Researcher: The target is a DNA ligase, possibly just one domain: MNRDLAYALIERRRRQILVHSILYYKLDRPLIADHVYDKWAQELIRLQTDYPDIAAHVGYHDEAFQSFTSSTGFDLPLDDPAANRVARDLLTYSERTTK

The starting antibody Fv, numbered sequentially along each chain: VH: QVQLVQSGAEVKKPGSSVKVSCKASGGTGNDSAISWVRQAPGQGLEWMGWILDFFLFKNYAQKFQGRVIITADESSNTAYMELNSLKSEDTAVYYCAKPDSSDDDSYFGDMRSPLAIWGQGTMVTVSS VL: DIVLTQTPLSLPVSLGDQASISCRSSQSLLDSDEGNQPHWYLQKPGQSPKLLIYKASNRASGVPDRFSGSGSGTDFTLKISRVEAEDLGVYFCSQTDISSDDTFGAGTKLELK

Co-folded model of the target and the binder:
């Protein structure tokens, strides 16, 4: 895999997983299917194993995500203010579009 | 810094459709919502909708519901806006715009963030 | 929809003047903790809009400190302490309340006398 693509994908997956872990574990309002979450989690774990130098360089919650060795986000920083704002906004948008 | 580059000007007949592309370069363009805003000649700005492909969400302005289709292609880092059943009053410059997502907490995935990065605009002229 | 009413629609100035542009919303806009306070854009002739002020009072990166924003509730103001030639153009306020469609004010044209 191209190293620039690995950087972008690690960052993307960390941000996706944190927001959806907040939705699932903190808010009890999942917006994606479990198998989608699990695929993203397994991909992130593989990428961080294959490109540990790139994972460290991404930086976004790196300490928490280096300990992310299963497909569960219970131990992630679920109190992150920005990720919580996004999670709650997604819920508001989801309710608005379902009318 | 991410730059948004739009497809070229188009001349269309009433009743046809237009599809405008918006490609991000210099970074990822689909990590935040891509908004579409139009401006008729000599007029103000009008929001059409946005897509947040990062979280598989999109929202259309009520005025355009049923006529607009906003999509994104992650592999090409490109968003698209298609407007159907064109009328002369759809003659406008069509912009794509997005938040600056270089700040990891303020604008990433935020659907209410200001539009810091704008494409160059695409003139669509609808005339018989 | 939330209507944003800008006044004046045209503001003739001399270079070096102070300028003040008003944006009034049809509904109270929530504070920055709820994320829907208005933003301000400048559009110069033939150019795309440029973000100046976000969340009522925060200057965007690279915006000179002669631009300031203020207000709360329904009444918001953009001020330019000393107008320069590069400041001429059309100013738009906007709102992004997640419970409604995004809207823009009609614009205020800042132009030379």
């Amino acid at each position: 895999m191209n190293r620039d693509l690995a950087y972008a994908l690690i960052e993307r997956r960390r941000r996706q997983i944190l927001v959806h872990s907040i939705l699932y574990y903190k808010l009890d309002r999942p917006l994606i299917a479990d198998h989608v979450y699990d695929k993203w989690a397994q991909e992130l774990i593989r990428l961080q194993t294959d490109y540990p130098d790139i994972a460290a360089h991404v930086g976004y919650h790196d300490e928490a995500f280096q300990s992310f060795t299963s497909s569960t986000g219970f131990d992630l920083p679920l109190d992150d203010p920005a990720a919580n704002r996004v999670a709650r906004d997604l819920l508001t948008y989801s309710e608005r579009t379902t009318k | 810094q991410v730059q948004l580059v739009q497809s070229g000007a188009e001349v269309k007949k009433p009743g046809s459709s237009v599809k405008v592309s918006c490609k991000a370069s210099g970074g990822t363009g689909n990590d935040s919502a891509i908004s579409w805003v139009r401006q008729a000649p000599g007029q103000g700005l009008e929001w059409m909708g946005w897509i947040l492909d990062f979280f598989l969400f999109k929202n259309y302005a009520q005025k355009f519901q049923g006529r607009v289709i906003i999509t994104a292609d992650e592999s090409s880092n490109t968003a698209y806006m298609e407007l159907n059943s064109l009328k002369s009053e759809d003659t406008a410059v069509y912009y794509c715009a997005k938040p600056d997502s270089s700040d990891d907490d303020s604008y990433f995935g935020d659907m209410r963030s200001p539009l810091a990065i704008w494409g160059q605009g695409t003139m669509v002229t609808v005339s018989s | 929809d939330i209507v944003l009413t800008q006044t004046p629609l045209s503001l003739p100035v001399s270079l070096g003047d102070q300028a003040s542009i008003s944006c009034r919303s049809s509904q109270s806009l929530l504070d920055s903790d709820e994320g829907n306070q208005p933003h301000w854009y400048l559009q110069k002739p033939g150019q795309s809009p440029k973000l100046l002020i976000y969340k009522a009072s925060n200057r965007a990166s690279g915006v000179p400190d002669r631009f300031s924003g203020s207000g709360s509730g329904t009444d918001f103001t953009l001020k330019i302490s000393r107008v320069e030639a590069e400041d001429l153009g059309v100013y738009f306020c906007s709102q992004t309340d997640i419970s409604s469609d995004d809207t823009f004010g009609a614009g205020t044209k800042l132009e030379l006398k």

Modeller: However plausible, all structures and binding effects here are computed, not measured.

Researcher: What do VH F54→L and F108→W do? F54 lies against target R12, R15 and Q16, and F108 against R15.

Modeller: Predicted binding is greatly improved, and this becomes the baseline. L54 gives up R15 but keeps the backbone hydrogen bond to Q16, while W108 also reaches E11. VH D53 gains a salt bridge with R12, and VH N30 a backbone hydrogen bond. The pair may fit this helix better, though neither replacement is isolated.

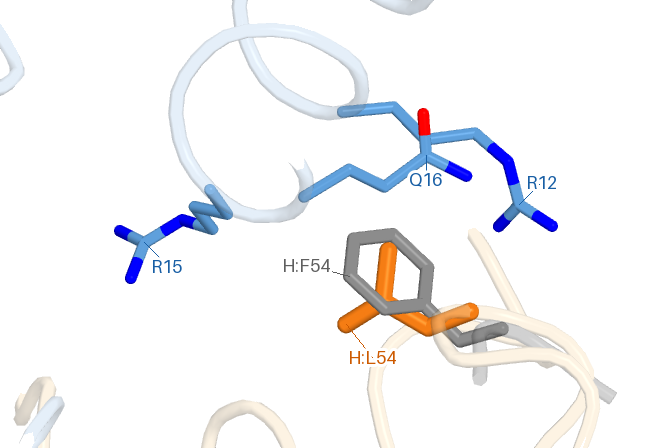
VH F54→L beside target R12, R15 and Q16, with the old side chain gray, the new orange and the target blue. Here and below, any dashes link polar atoms that lie close in one sampled model; a bond that most other predictions lack is treated as absent in the text.

Researcher: Next come VH N59→S and S106→L, with VL S99→R and S100→N. N59 rests on target Y93, S106 grazes R85, and both VL serines graze R96.

Modeller: This variant is inferior by the score. S59 leaves Y93, L106 finds no steady partner, R99 meets T92 and N100 still grazes R96. Losing the Y93 contact may contribute.

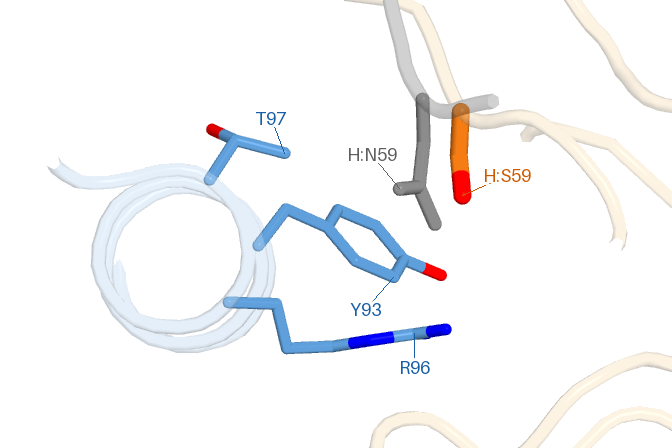
VH N59→S with target Y93, R96 and T97.

Researcher: And VH F57→W? The phenylalanine sits against target L90, Y93 and S94.

Modeller: The predicted effect is negative. Tryptophan touches the same residues, so contacts don't explain it; its larger ring may fit less comfortably.

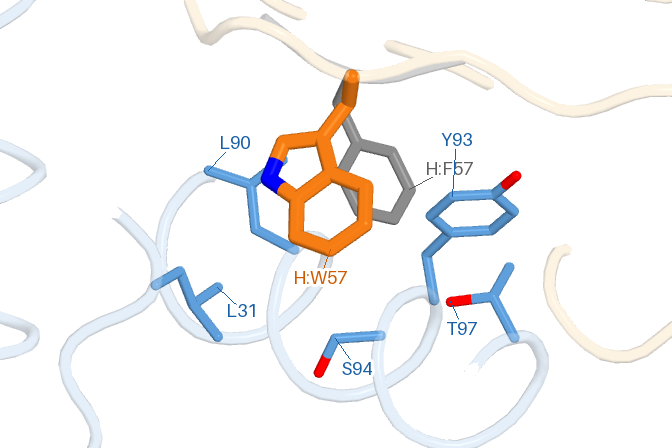
VH F57→W with target L31, L90, Y93, S94 and T97.

Researcher: VH D105 forms a salt bridge with target R15. What about D105→L?

Modeller: Predicted binding is reduced. Leucine makes no lasting contact, and losing the charge pair is the likely cost.

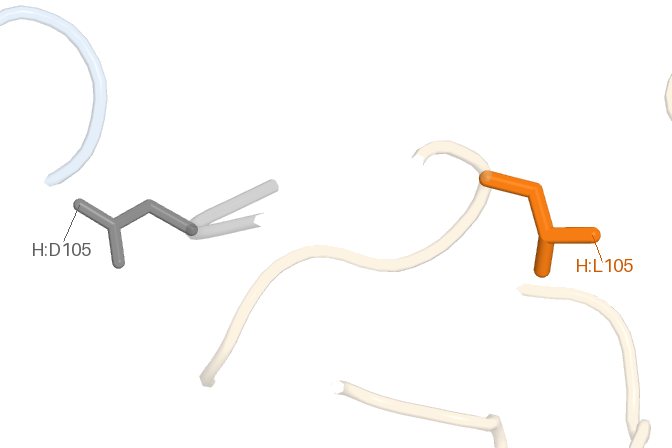
VH D105→L, with the old binder overlaid on the new pose and no target residue near enough to draw.

Researcher: How do VH F55→T and VL S99→N fare? F55 touches target R15, Q16, V19, V86 and L90; S99 skims R96.

Modeller: They are far inferior by the score. T55 reaches only H20 and L90, N99 skims T92 and R96, and VH N30 loses its bond to R12. Threonine is probably too small to span this partly hydrophobic patch, though N99 may share the blame.

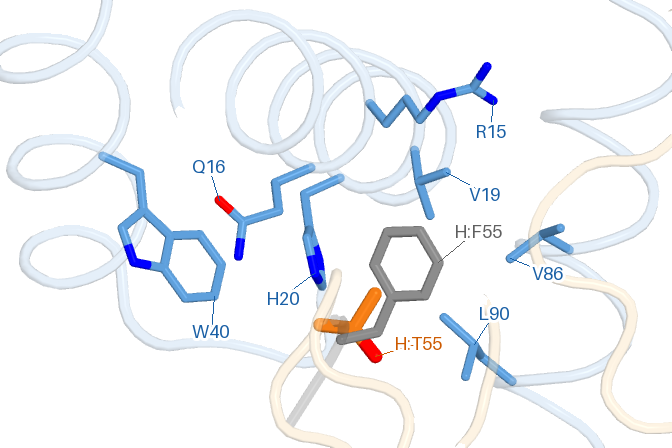
VH F55→T with target R15, Q16, V19, H20, W40, V86 and L90.

Researcher: Consider VH L54→F, L56→A and W108→Y, plus VL I98→L. L54 contacts target R12 and Q16, L56 contacts W40, and W108 contacts E11 and R15. I98 lies on D89, T92 and Y93, with a backbone hydrogen bond to R96.

Modeller: Together they reduce predicted binding. F54 regains R15, A56 keeps W40, and VH F55 gains a backbone bond to H20. However, Y108 misses E11 and L98 lacks the R96 bond. Those losses may outweigh the gains.

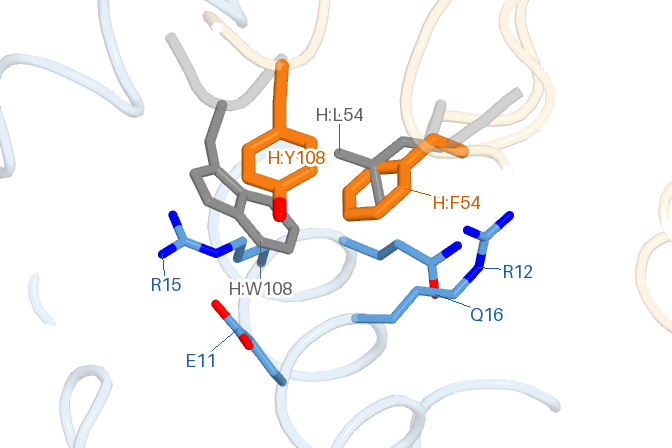
VH W108→Y and L54→F with target E11, R12, R15 and Q16.

Researcher: What of VH Y107→F, W108→G and M111→L, with VL G35→D? Y107 has no steady partner, W108 covers target E11 and R15, M111 covers D89, L90 and Y93, and G35 brushes R85.

Modeller: The predicted effect is negative. F107 picks up A82 and V86, but G108 and D35 hold no contact, and L111 keeps only Y93. Glycine may also make CDR-H3 too flexible.

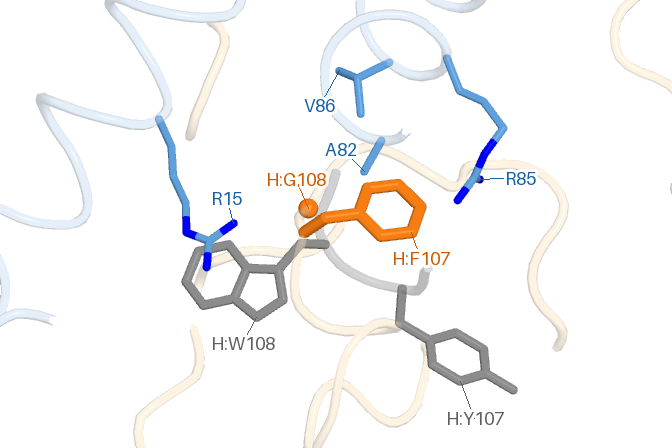
VH Y107→F and W108→G with target R15, A82, R85 and V86, the old binder overlaid on the new pose.

Researcher: And VL S99→G alone, where serine just brushes target R96?

Modeller: It is superior by the score and becomes the baseline. Glycine lightly touches T92, Y93 and R96. Having no side chain may let CDR-L3 settle closer to that helix.

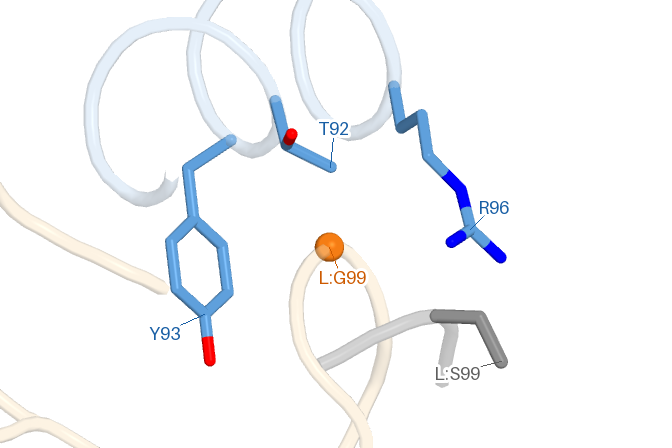
VL S99→G with target T92, Y93 and R96, the old binder overlaid on the new pose.

Researcher: VH M111 now lies against target V86, D89, L90 and Y93. What does M111→L do by itself?

Modeller: Predicted binding is essentially unchanged, so methionine stays. Leucine loses only V86 and seems an adequate hydrophobic substitute.

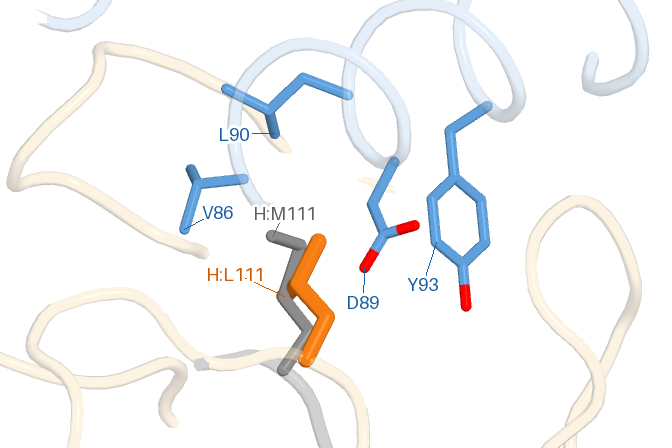
VH M111→L with target V86, D89, L90 and Y93.

Researcher: Suppose VH M111→L comes with VH N30→S, P99→S and W108→Y. N30's backbone bonds to target R12, P99 has no steady contact, and W108 touches E11, R12 and R15.

Modeller: The predicted effect is about neutral, and the baseline stands. S30 hydrogen-bonds to R12, S99 remains unengaged, L111 again loses V86, and Y108 keeps just R15. Tryptophan's wider reach may therefore be dispensable.

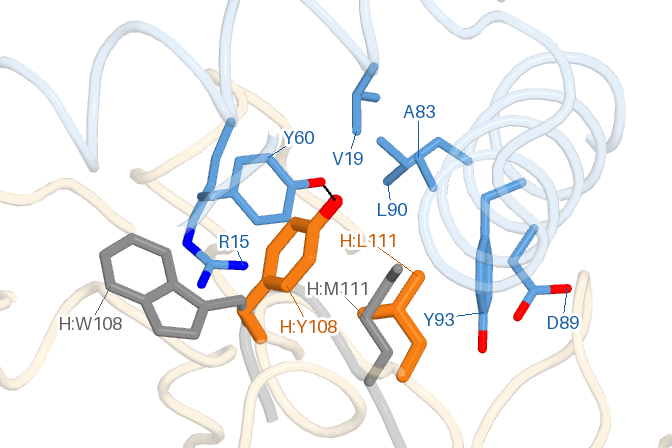
VH M111→L and W108→Y with target R15, V19, Y60, A83, D89, L90 and Y93.

Researcher: What about VL E34→F and I98→R? E34 leans on target R85, and I98 on D89, T92 and Y93.

Modeller: Predicted binding is sharply reduced. F34 still meets R85, and R98 forms a salt bridge with D89 but leaves T92. VH M111 loses D89 and L90, and VH W108 loses E11. Arginine may crowd its neighbours, and removing an acid near R85 may also hurt.

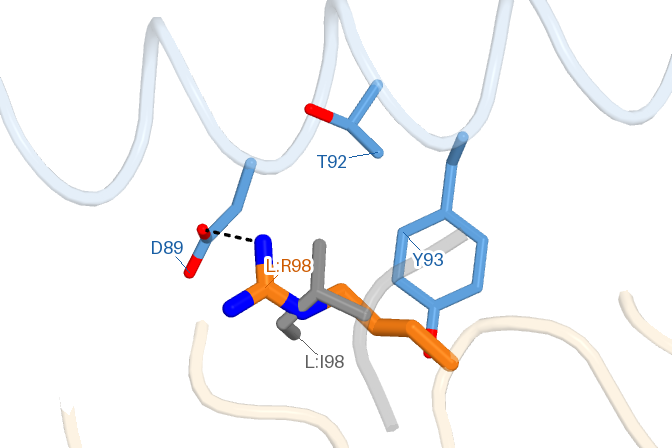
VL I98→R with target D89, T92 and Y93.

Researcher: Take VH S106→P, W108→F, G109→V and M111→L. S106 has no steady partner, W108 touches target E11, R12 and R15, and G109 grazes V86. M111 spans V86, D89, L90 and Y93.

Modeller: Predicted binding is improved, and all these replacements enter the baseline. Surprisingly, P106, F108 and V109 make no steady contact, and L111 retains only Y93. Elsewhere, VH D31 gains a salt bridge with R12 as N30's bond disappears, and VH F55 gains packing and a backbone bond at H20. Proline and valine may stiffen CDR-H3 and help the other loops seat, but no single replacement can be credited.

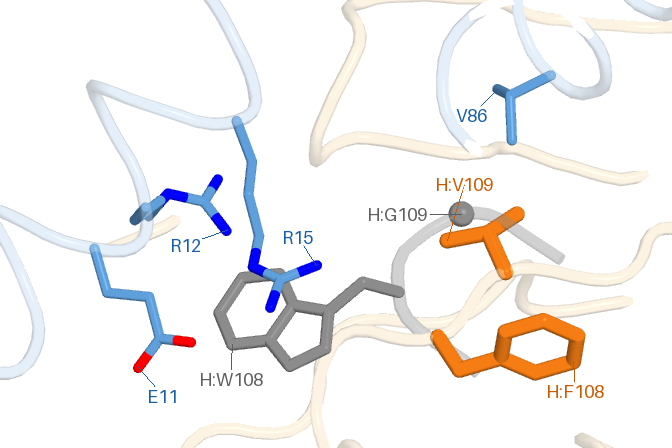
VH W108→F and G109→V with target E11, R12, R15 and V86.

Researcher: How about VH F57→Y and D105→E, with VL S100→Q and D101→W? F57 touches target L31, L90, Y93 and S94, and D105 now has no steady partner. S100 skims Y93 and R96, while D101 forms a salt bridge with R96.

Modeller: The predicted effect is strongly negative. Y57 loses L31 and S94, E105 meets A82, Q100 only skims R96, and W101 loses the salt bridge. VL D97 pairs with R96 instead, but VH F55 loses its H20 bond and VH L56 leaves I32. Disturbed CDR-H2 packing is a plausible cause.

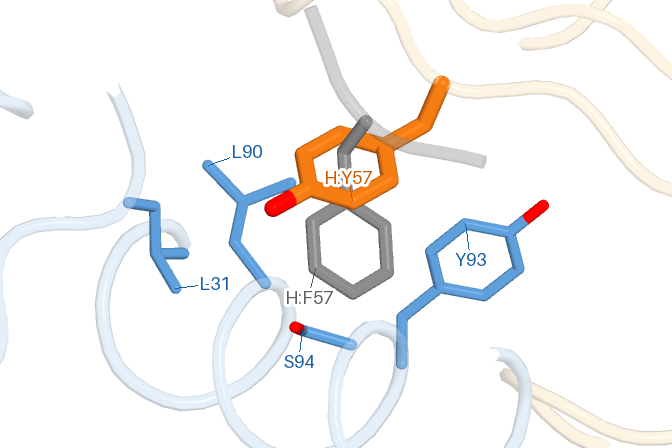
VH F57→Y with target L31, L90, Y93 and S94.

Researcher: And VL E34→H with G99→S? E34 now only brushes target R85, and G99 brushes T92, Y93 and R96.

Modeller: By the score, this is far inferior. H34 has no steady contact, and S99 brushes just R96. In VH, D31 loses its R12 salt bridge, F55 its packing on H20, and F57 its contact with L31. This fits the earlier preference for glycine, though removing the acid may matter too.

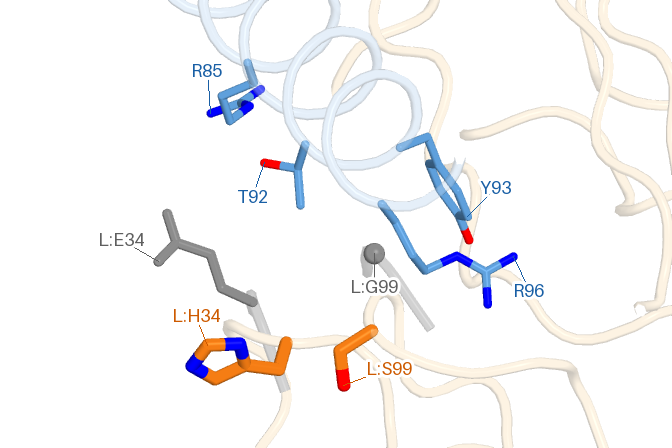
VL G99→S and E34→H with target R85, T92, Y93 and R96.

Researcher: VL T96 makes only glancing contact with target Y93. What does T96→G do?

Modeller: Predicted binding is greatly reduced. Glycine loses that contact and VH F55 leaves H20, although VH D105 gains a salt bridge with R85 and VL I98 a backbone bond to R96. Threonine probably supports the shape of CDR-L3.

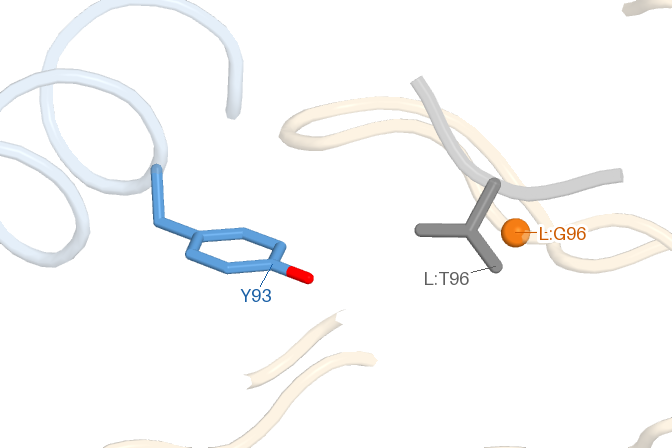
VL T96→G beside target Y93.

Researcher: Which design is best overall, and what does this target want?

Modeller: The best carries VH F54→L, S106→P, G109→V and M111→L, plus VL S99→G, with VH 108 back at phenylalanine. It is far superior to the start by the score, with a confidently predicted interface: VH: QVQLVQSGAEVKKPGSSVKVSCKASGGTGNDSAISWVRQAPGQGLEWMGWILDLFLFKNYAQKFQGRVIITADESSNTAYMELNSLKSEDTAVYYCAKPDSSDDDPYFVDLRSPLAIWGQGTMVTVSS VL: DIVLTQTPLSLPVSLGDQASISCRSSQSLLDSDEGNQPHWYLQKPGQSPKLLIYKASNRASGVPDRFSGSGSGTDFTLKISRVEAEDLGVYFCSQTDIGSDDTFGAGTKLELK

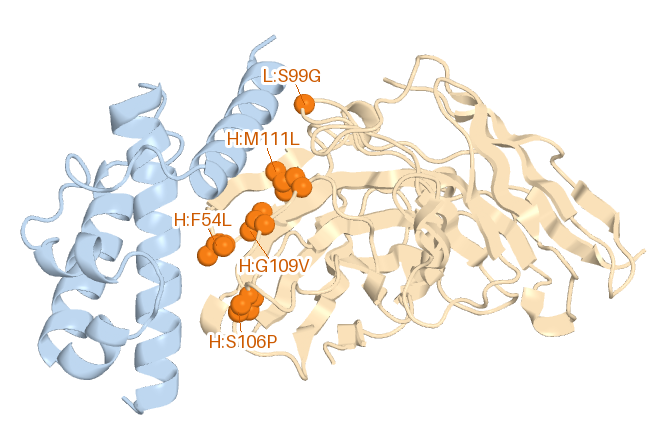
The whole final complex, with the target pale blue, the binder pale orange and side chains that differ from the start as orange spheres.

Modeller: The predictions favor a hydrophobic CDR-H2: VH L54 on target R12 and Q16, F55 across V19, H20, V86 and L90, L56 on I32 and W40, and F57 on L31, L90 and Y93. VH W50, N59 and L111 and VL I98 also surround Y93, and methionine appears to serve at VH 111 too.

Around this core, acids meet the target's arginines: VH D31, D53 and E74 at R12, VH D110 at R85, and VL D101 at R96. VH R112 pairs with target D89. The predictions also favor glycine at VL 99 but threonine at VL 96, where loop shape seems to matter.

They argue against tryptophan at VH 57 and, on the earlier baseline, leucine at VH 105. Less certainly, since these replacements come in combinations, they disfavor shrinking VH F55, placing arginine at VL 98, or removing the acids at VL 34 and 101.